# Designing a nanobody against clostridial holo-[acyl-carrier-protein] synthase

This site asks a binder to handle charge and exposed hydrophobic surface together. On a mostly helical face of holo-[acyl-carrier-protein] synthase from Clostridia, arginines and lysines lie among serines, a few acids and several nonpolar side chains. Burying a charged group costs it its water, so each needs a suitable partner, while the nonpolar groups need a matching shape.

Target sequence: MIYGIGVDTTSVSRIEKSMKSDSFMRRVFGADELCMFEKKNYSAETVAANFAAKEALSKALGCGIMGFSLCEAQALRGENGVPYYKLSGKLEETIKEKKLRCLLSLTHEGGFATAFAVLEEEEN

Starting nanobody (VHH): QVQLVESGGGLVQVGGSLRLSCVVSGSEFELYFIGWYRQAPGKRREMVADIGVDGDTEYAGSVKGRFTISRDNAKKTSYLQMNNVKPEDTGVYYCRLGDSSDYWGQGTQVTVSS

The two are predicted to dock like this:
Amino acid sequence: MIYGIGVDTTSVSRIEKSMKSDSFMRRVFGADELCMFEKKNYSAETVAANFAAKEALSKALGCGIMGFSLCEAQALRGENGVPYYKLSGKLEETIKEKKLRCLLSLTHEGGFATAFAVLEEEEN
Amino acid sequence: QVQLVESGGGLVQVGGSLRLSCVVSGSEFELYFIGWYRQAPGKRREMVADIGVDGDTEYAGSVKGRFTISRDNAKKTSYLQMNNVKPEDTGVYYCRLGDSSDYWGQGTQVTVSS
Repeated sequence: MIYGIGVDTTSVSRIEKSMKSDSFMRRVFGADELCMFEKKNYSAETVAANFAAKEALSKALGCGIMGFSLCEAQALRGENGVPYYKLSGKLEETIKEKKLRCLLSLTHEGGFATAFAVLEEEEN
Repeated sequence: QVQLVESGGGLVQVGGSLRLSCVVSGSEFELYFIGWYRQAPGKRREMVADIGVDGDTEYAGSVKGRFTISRDNAKKTSYLQMNNVKPEDTGVYYCRLGDSSDYWGQGTQVTVSS
């Protein structure tokens, strides 16, 4: 059963400006995300998509931007580029307590990145 | 819980000045851009100004050169300095944290009188 869904659209150019701040990058993104960005030459589209993914997840939980530190929700890419969440900290504990699975879809076009998050109740 | 509280609104004469404040609590304020919007009666809410994490600013054409947005991360506050105000600046002014439509303040009324 669907627990919640969230969508967020983020300006790539706005994120590109924010990327100039080391504090922004280190506080928003987890170590695995930073490593991934380095391999992708810090593409602003990729960084914007990852930022949107965190906002989408907070909306899906119904907590808005309050529910967790942004770096606790890492958006990574698996085989064939399929996006997924890697969670940590209090966010991970909350998701486990609620017995939820987090699903992620990403796209970017026309200077914007969009993320869709689906929280699904675990069966069993 | 994130809360945004606008203040500083009121009655101001054409050509006068007014300074609005938006205090944000319960968030990592410094990691978000913040925007000011306004809504006249019967009209859609429109962007007035925003300020990024790095301090870069953007303005609506109708207010450029007259309004100045700023932020103080230590006080978790954004300011909108309104100079040389015009009757069309009348409306309710809102601040917004980040891209989330769920995080708006309650608004502060600005009324420009001749």

Every structure here comes from a prediction model, and every effect reflects that model's rating of the interface, with nothing measured. Numbering runs sequentially along each chain and follows no antibody scheme. Residues belong to the nanobody unless marked as the target's. Each step modifies the current lead, the best design up to that point, and is compared with it.

## Step 1: Asp50 to Leu, Tyr103 to Trp

This pair underperforms in silico, and the model cannot place the variant reliably. In the starting design, CDR2's Asp50 forms a salt bridge with target Arg14, while CDR3's Tyr103 rests on target Gly64 and Ile65 and hydrogen-bonds to the latter's backbone. Leucine cannot pair with arginine, a plausible cost, though the two mutations are not separated.

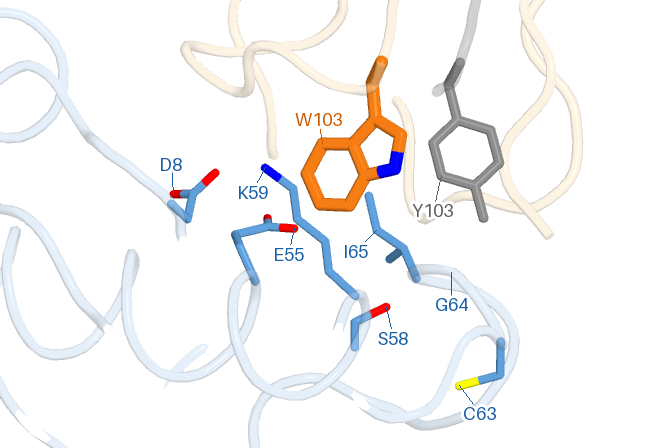
Tyr103 to Trp near target Gly64 and Ile65, with the old side chain gray, the new one orange and target residues blue. Each close-up shows one of several predicted models, with close polar atoms joined by dashes; the text counts only contacts that most of the models share.

## Step 2: Ser27 to Gln, Tyr32 to Phe, Val53 to Ile, Asp56 to Arg

Computed binding goes down, and no dependable pose emerges. In the lead, Ser27 has no stable partner, Tyr32 lies against target Ile65, and Val53 meets target Ser18 and Phe24. Asp56 grazes target Lys17, so an arginine there may be repelled.

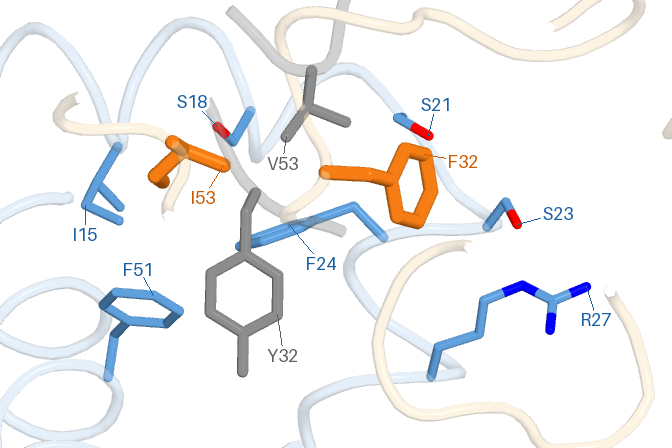
Tyr32 to Phe and Val53 to Ile, with target Ser18, Phe24 and Phe51.

## Step 3: Gly26 to Leu, Tyr103 to Phe

The variant is level with the lead by the score and is not adopted. Gly26 only brushes target Met66, whereas Leu26 reaches target Ile65. Phe103 keeps the packing on target Gly64 and Ile65 but loses the backbone hydrogen bond, and Glu28's salt bridge to target Arg27 also goes. Added nonpolar contact may offset the polar losses.

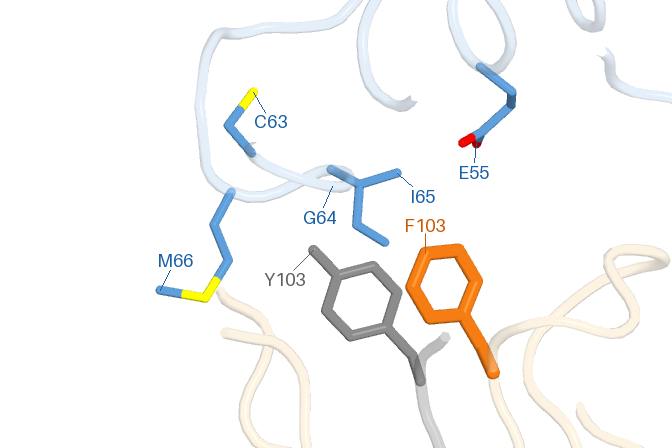
Tyr103 to Phe beside target Gly64, Ile65 and Met66.

## Step 4: Gly26 to Tyr, Glu30 to Asp, Leu31 to Asp, Tyr103 to His

These mutations are expected to hurt, and the binding geometry becomes uncertain. In the lead's CDR1, Glu30 pairs with target Arg27, and Leu31 nestles against target Phe24, Arg27 and Val28. Shortening the first and putting a charge into the second's largely nonpolar surroundings could both contribute.

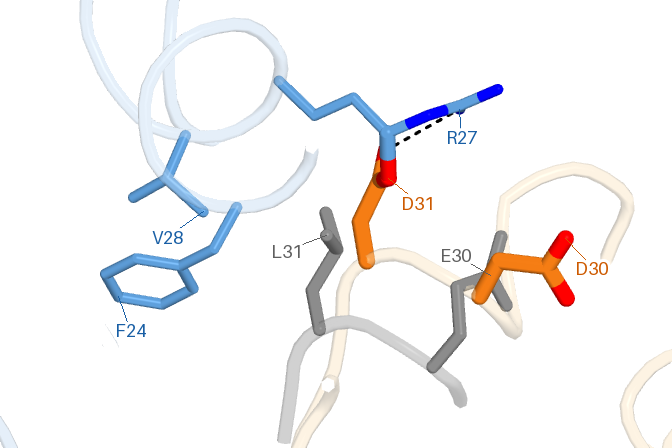
Leu31 to Asp and Glu30 to Asp near target Phe24, Arg27 and Val28.

## Step 5: Gly26 to Tyr, Asp50 to Phe, Val53 to Ile, Leu97 to Glu

The result is inferior by the score, with no trustworthy pose. Phe50 removes a charge partner for target Arg14, and Glu97 puts an acid where leucine just reaches target Ile65. Either could be costly, as could the added bulk at 26 and 53.

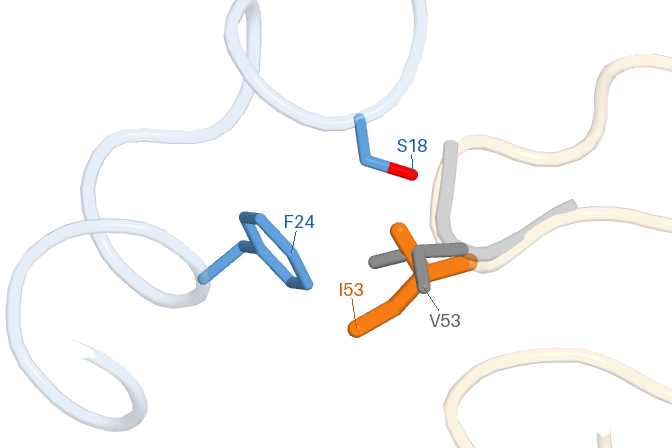
Val53 to Ile, overlaid on the lead's pose, with target Ser18 and Phe24.

## Step 6: Phe33 to Trp

This single CDR1 mutation outperforms the lead in silico and is carried forward. Phe33 contacts only target Arg14. Trp33 keeps that contact, extends to target Lys17, and hydrogen-bonds to target Ser18 and the backbone of target Arg14. The indole probably suits this spot because it offers both a broad face for long basic side chains and an NH donor that phenylalanine lacks.

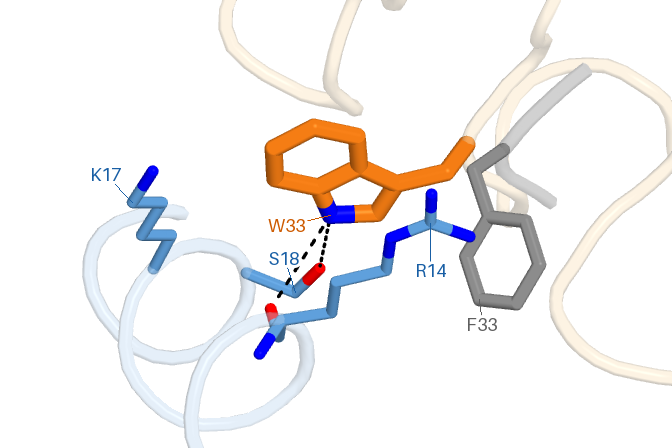
Phe33 to Trp with target Arg14, Lys17 and Ser18.

## Step 7: Ser27 to Asp, Glu28 to Leu, Val53 to Gln, Asp54 to Glu

Computed binding goes up sharply, and this becomes the current lead. The pose shifts, and two CDR1 positions trade roles. Position 27 leaves target Ile65 and, as aspartate, makes a salt bridge and a backbone hydrogen bond with target Arg27. Position 28 gives up its own bridge to that arginine and, as leucine, covers target Ile65 and Met66.

In CDR2, Gln53 loses valine's contact with target Phe24 but hydrogen-bonds to target Ser18. Glu54 settles against target Lys20 and Ser21, where the shorter aspartate hardly reached the surface. Elsewhere, Glu30 gains a hydrogen bond to target Ser23, while Ser100 loses one to target Lys59. Better matching of polar and nonpolar groups probably explains the gain, but no single mutation can be credited.

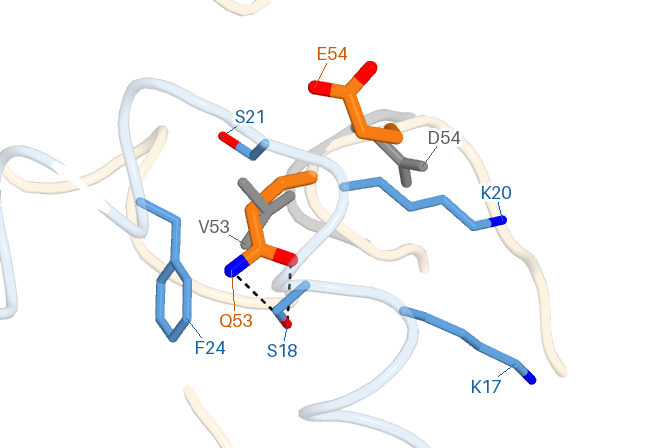
Val53 to Gln and Asp54 to Glu near target Ser18, Lys20 and Ser21.

## Step 8: Leu28 to His

The mutation underperforms badly in silico. His28 abandons target Ile65 and Met66 to hydrogen-bond with target Arg27. The pose moves, Asp27 loses both its links to that arginine, and Glu30 lets go of target Ser23. New contacts elsewhere do not compensate, suggesting that leucine's hydrophobic seat helps position the whole loop.

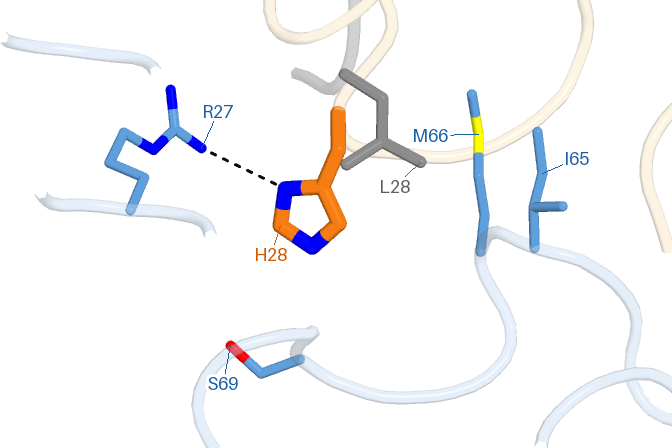
Leu28 to His with target Arg27, Ile65 and Met66.

## Step 9: Trp33 to Asp

Computed binding drops steeply, and the model finds no convincing pose. An acid might seem a natural partner for target Arg14 and Lys17, but aspartate lacks the indole's broad surface and donor. Together with step 6, this suggests that shape and hydrogen bonding matter more here than complementary charge.

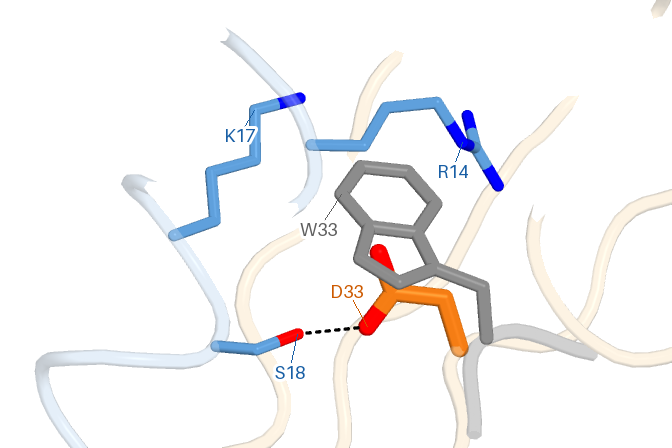
Trp33 to Asp beside target Arg14, Lys17 and Ser18.

## Step 10: Leu28 to Ala, Tyr32 to Val, Asp99 to Ser, Ser100 to Arg

This set is far inferior by the score, and its placement is unresolved. It shrinks Leu28, removes the Tyr32 ring that meets target Phe51, Glu55 and Ile65, and deletes the acid pairing Asp99 with target Arg14. It also puts a long cation where Ser100 hydrogen-bonds to target Asp8 and Lys59. Any of these could contribute.

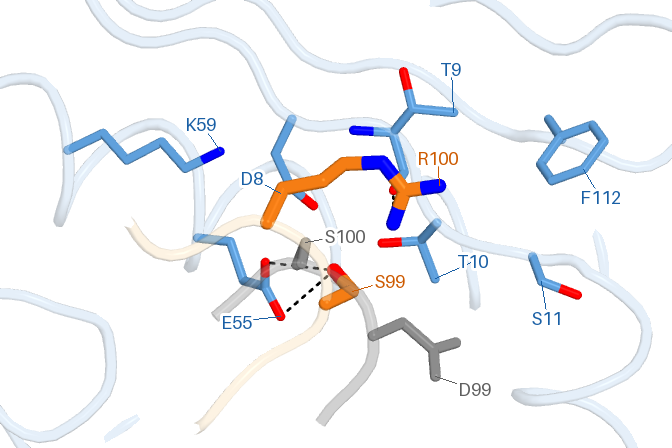
Ser100 to Arg and Asp99 to Ser near target Asp8, Glu55 and Lys59.

## Step 11: Asp27 to Glu, Leu31 to Ser, Tyr32 to Trp, Trp33 to Glu

These CDR1 mutations are expected to hurt greatly, and they yield no reliable complex. Replacing Trp33 with an acid echoes step 9. Serine also offers little of Leu31's surface for target Arg27 and Val28, and the effects of enlarging 27 and 32 cannot be separated out.

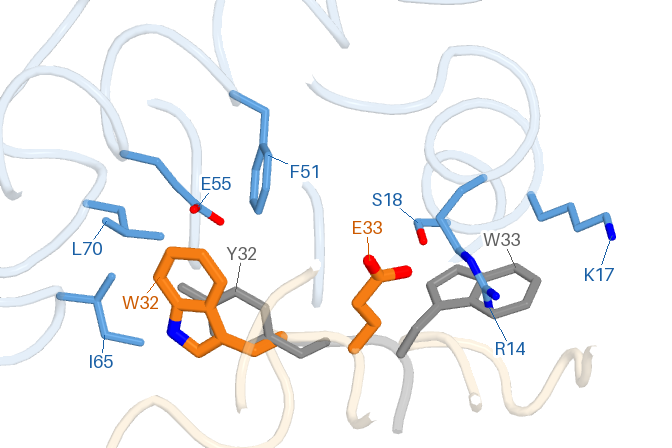
Tyr32 to Trp and Trp33 to Glu with target Arg14, Lys17, Phe51 and Glu55.

## Step 12: Tyr32 to His, Asp50 to Tyr, Ser100 to Tyr, Ser101 to Asn

The variant falls far below the lead by the score. His32 retains target Phe51 and Glu55 but loses target Ile65. Tyr50 still touches target Arg14, without a salt bridge. Tyr100 exchanges serine's hydrogen bonds for packing on target Thr9 and Phe112, while Asn101 only skims target Lys59. The Asp27 bridge to target Arg27 and the Glu30 bond to target Ser23 also disappear. The added aromatic surface seems a poor trade for these polar links.

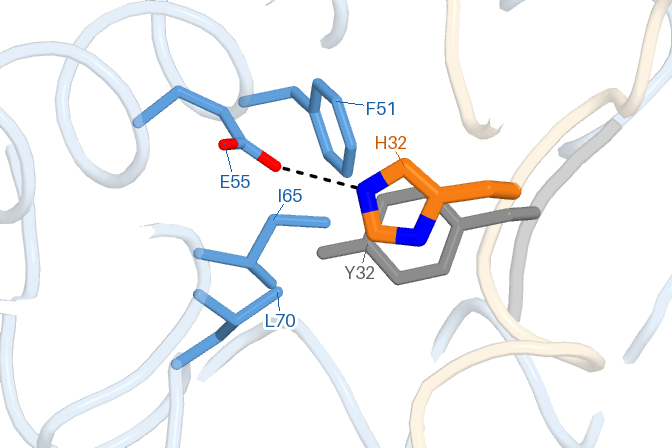
Tyr32 to His among target Phe51, Glu55, Ile65 and Leu70.

## Step 13: Leu31 to Trp

Computed binding goes down by a wide margin. Trp31 keeps leucine's contacts with target Arg27 and Val28 and adds target Phe24. However, Asp27 detaches from target Arg27, and Glu30 from target Ser23. The larger ring probably disturbs the loop's fit, costing more than its extra packing returns.

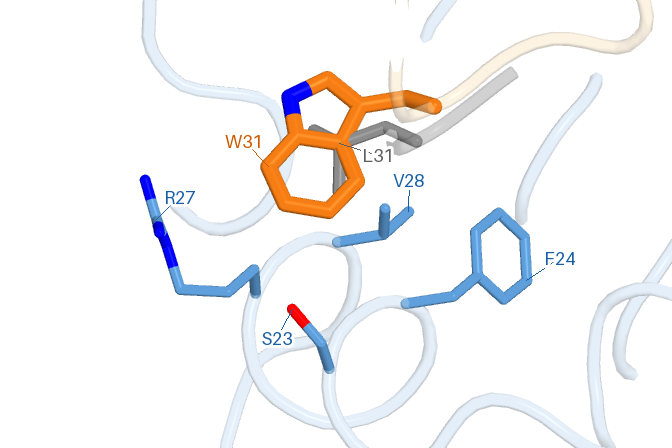
Leu31 to Trp against target Phe24, Arg27 and Val28.

## Step 14: Asp27 to Asn, Gln53 to Arg, Asp56 to Glu, Tyr103 to Pro

This combination heavily underperforms in silico, leaving the pose in doubt. Asn27 lacks the charge that pairs with target Arg27, and Arg53 brings a cation to an already basic helix. Glu56 lengthens an acid that bridges to target Lys20, and Pro103 removes the aromatic ring from target Ile65. Their individual costs are unknown.

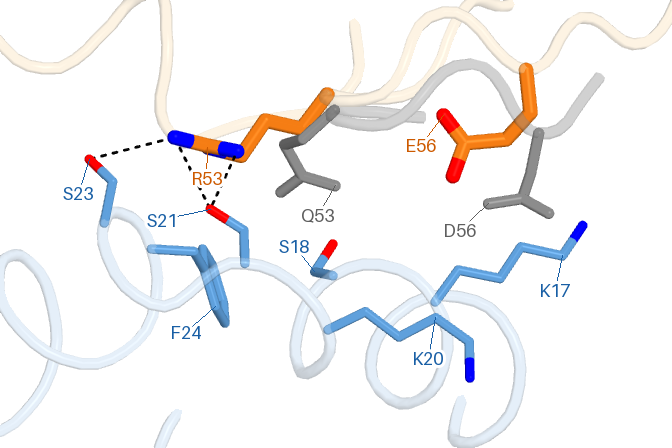
Gln53 to Arg and Asp56 to Glu near target Lys17, Ser18 and Lys20.

## Step 15: Glu54 to Asp, Ser101 to Pro

The pair is markedly inferior by the score. Asp54 keeps target Lys20 but no longer reaches target Ser21, and Trp33 loses its bond to the backbone of target Arg14. Pro101 gains contact with target Glu55, Lys59 and Ile65, where serine had no lasting partner. These changes do not readily explain so large a drop, although proline may constrain CDR3 unfavorably.

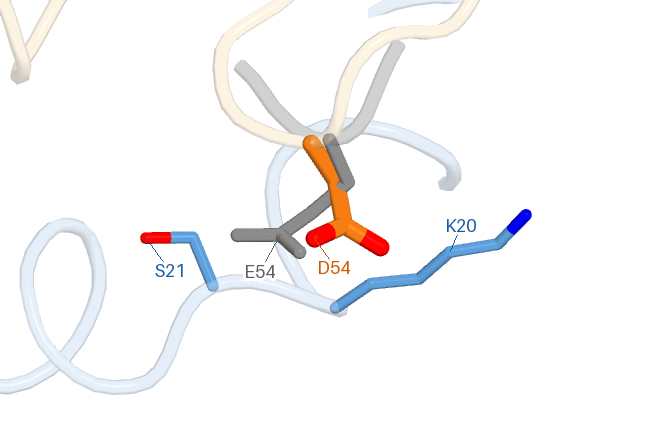
Glu54 to Asp beside target Lys20 and Ser21.

## Step 16: Asp102 to Ser, Tyr103 to Trp

This CDR3 variant is superior by the score and takes over as the current lead. Trp103 gives up tyrosine's backbone hydrogen bond but spans both target Ile65 and Met66. Neither residue at 102 makes a lasting contact. Nearby, Ser100 and Ser101 gain hydrogen bonds to target Lys59 and Glu55 respectively, while Tyr32's packing loosens and Trp33's backbone bond is lost.

Broader hydrophobic cover and a resettled loop may account for the gain, though neither mutation is isolated. Trp103 also appears in step 1, which suggests that the loss there came from Leu50 or from the different background.

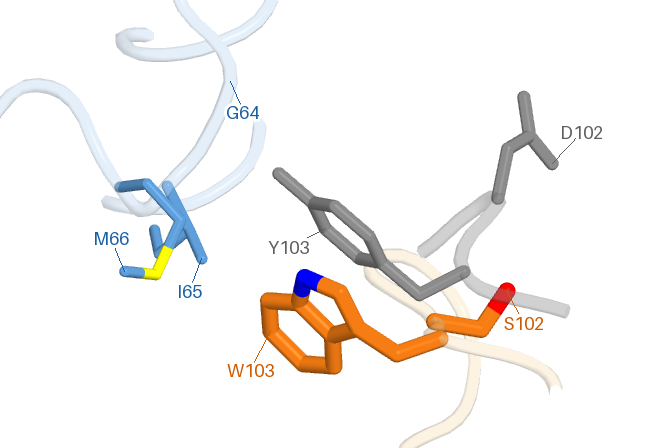
Tyr103 to Trp and Asp102 to Ser near target Gly64, Ile65 and Met66.

## Step 17: Leu31 to Ser, Gln53 to Thr, Glu58 to Ser, Ser101 to Tyr

Computed binding falls a long way, with no credible pose. Ser31 offers less surface to target Val28, Thr53 has less reach toward target Ser18, and Ser58 cannot replace glutamate's salt bridge to target Arg14. Tyr101 adds bulk where serine bonds to target Glu55. The damage may well be shared.

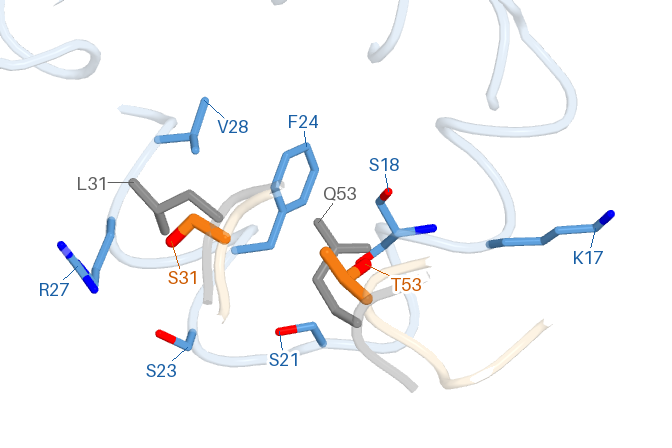
Leu31 to Ser and Gln53 to Thr, overlaid on the lead's pose, with target Ser18, Ser21, Arg27 and Val28.

## Step 18: Asp27 to Trp, Leu31 to Phe, Tyr32 to Val, Asp50 to Glu

These mutations are expected to hurt substantially, and the model cannot settle on a complex. Trp27 removes a charge partner for target Arg27, and Phe31 may crowd the loop as Trp31 seemed to. Val32 replaces a now lightly engaged ring, while Glu50 keeps its charge but alters its reach to target Arg14.

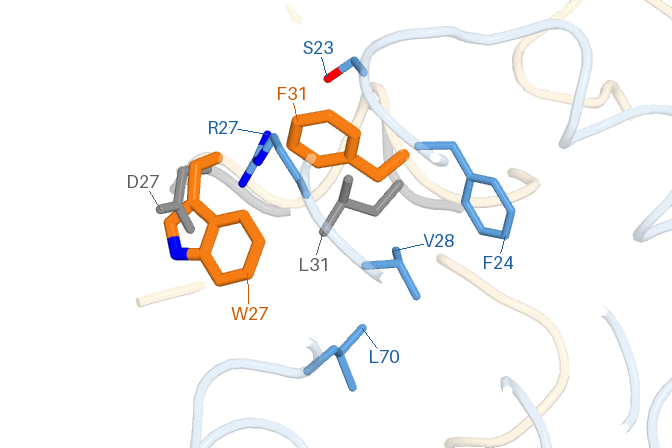
Leu31 to Phe and Asp27 to Trp, overlaid on the lead's pose, with target Phe24, Arg27 and Val28.

## What the predictions favor at this site

The best design is the one from step 16, which also carries the mutations of steps 6 and 7. It is far superior to the start by the score, and its interface is predicted with confidence.

Final nanobody: QVQLVESGGGLVQVGGSLRLSCVVSGDLFELYWIGWYRQAPGKRREMVADIGQEGDTEYAGSVKGRFTISRDNAKKTSYLQMNNVKPEDTGVYYCRLGDSSSWWGQGTQVTVSS

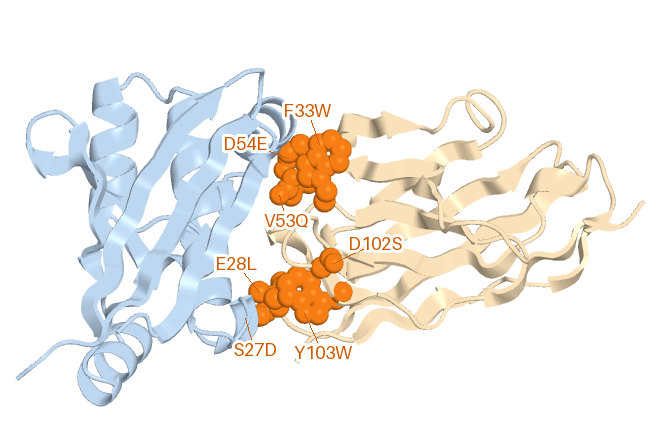
The final complex, with the target pale blue, the binder pale orange and side chains that differ from the start as orange spheres.

The predictions favor acids around the target's basic residues: Asp27 and Glu30 for target Arg27, Asp50 and Glu58 for target Arg14, and Glu54 and Asp56 near target Lys20. Position 33 instead favors tryptophan, lying against target Arg14 and Lys17 and joining Gln53 in hydrogen-bonding to target Ser18.

The nonpolar patches favor Leu28 and Trp103 around target Ile65 and Met66, and a moderately sized Leu31 at target Val28. Small hydroxyl side chains at 100 and 101 serve target Asp8, Lys59 and Glu55.

The clearest things to avoid, each tested alone, are histidine at 28, tryptophan at 31 and aspartate at 33. Combined mutations also caution against removing the acids at 27 and 50, adding cations to CDR2, or replacing the serines at 100 and 101. Above all, the predictions favor packing that leaves CDR1's hold on target Arg27 intact.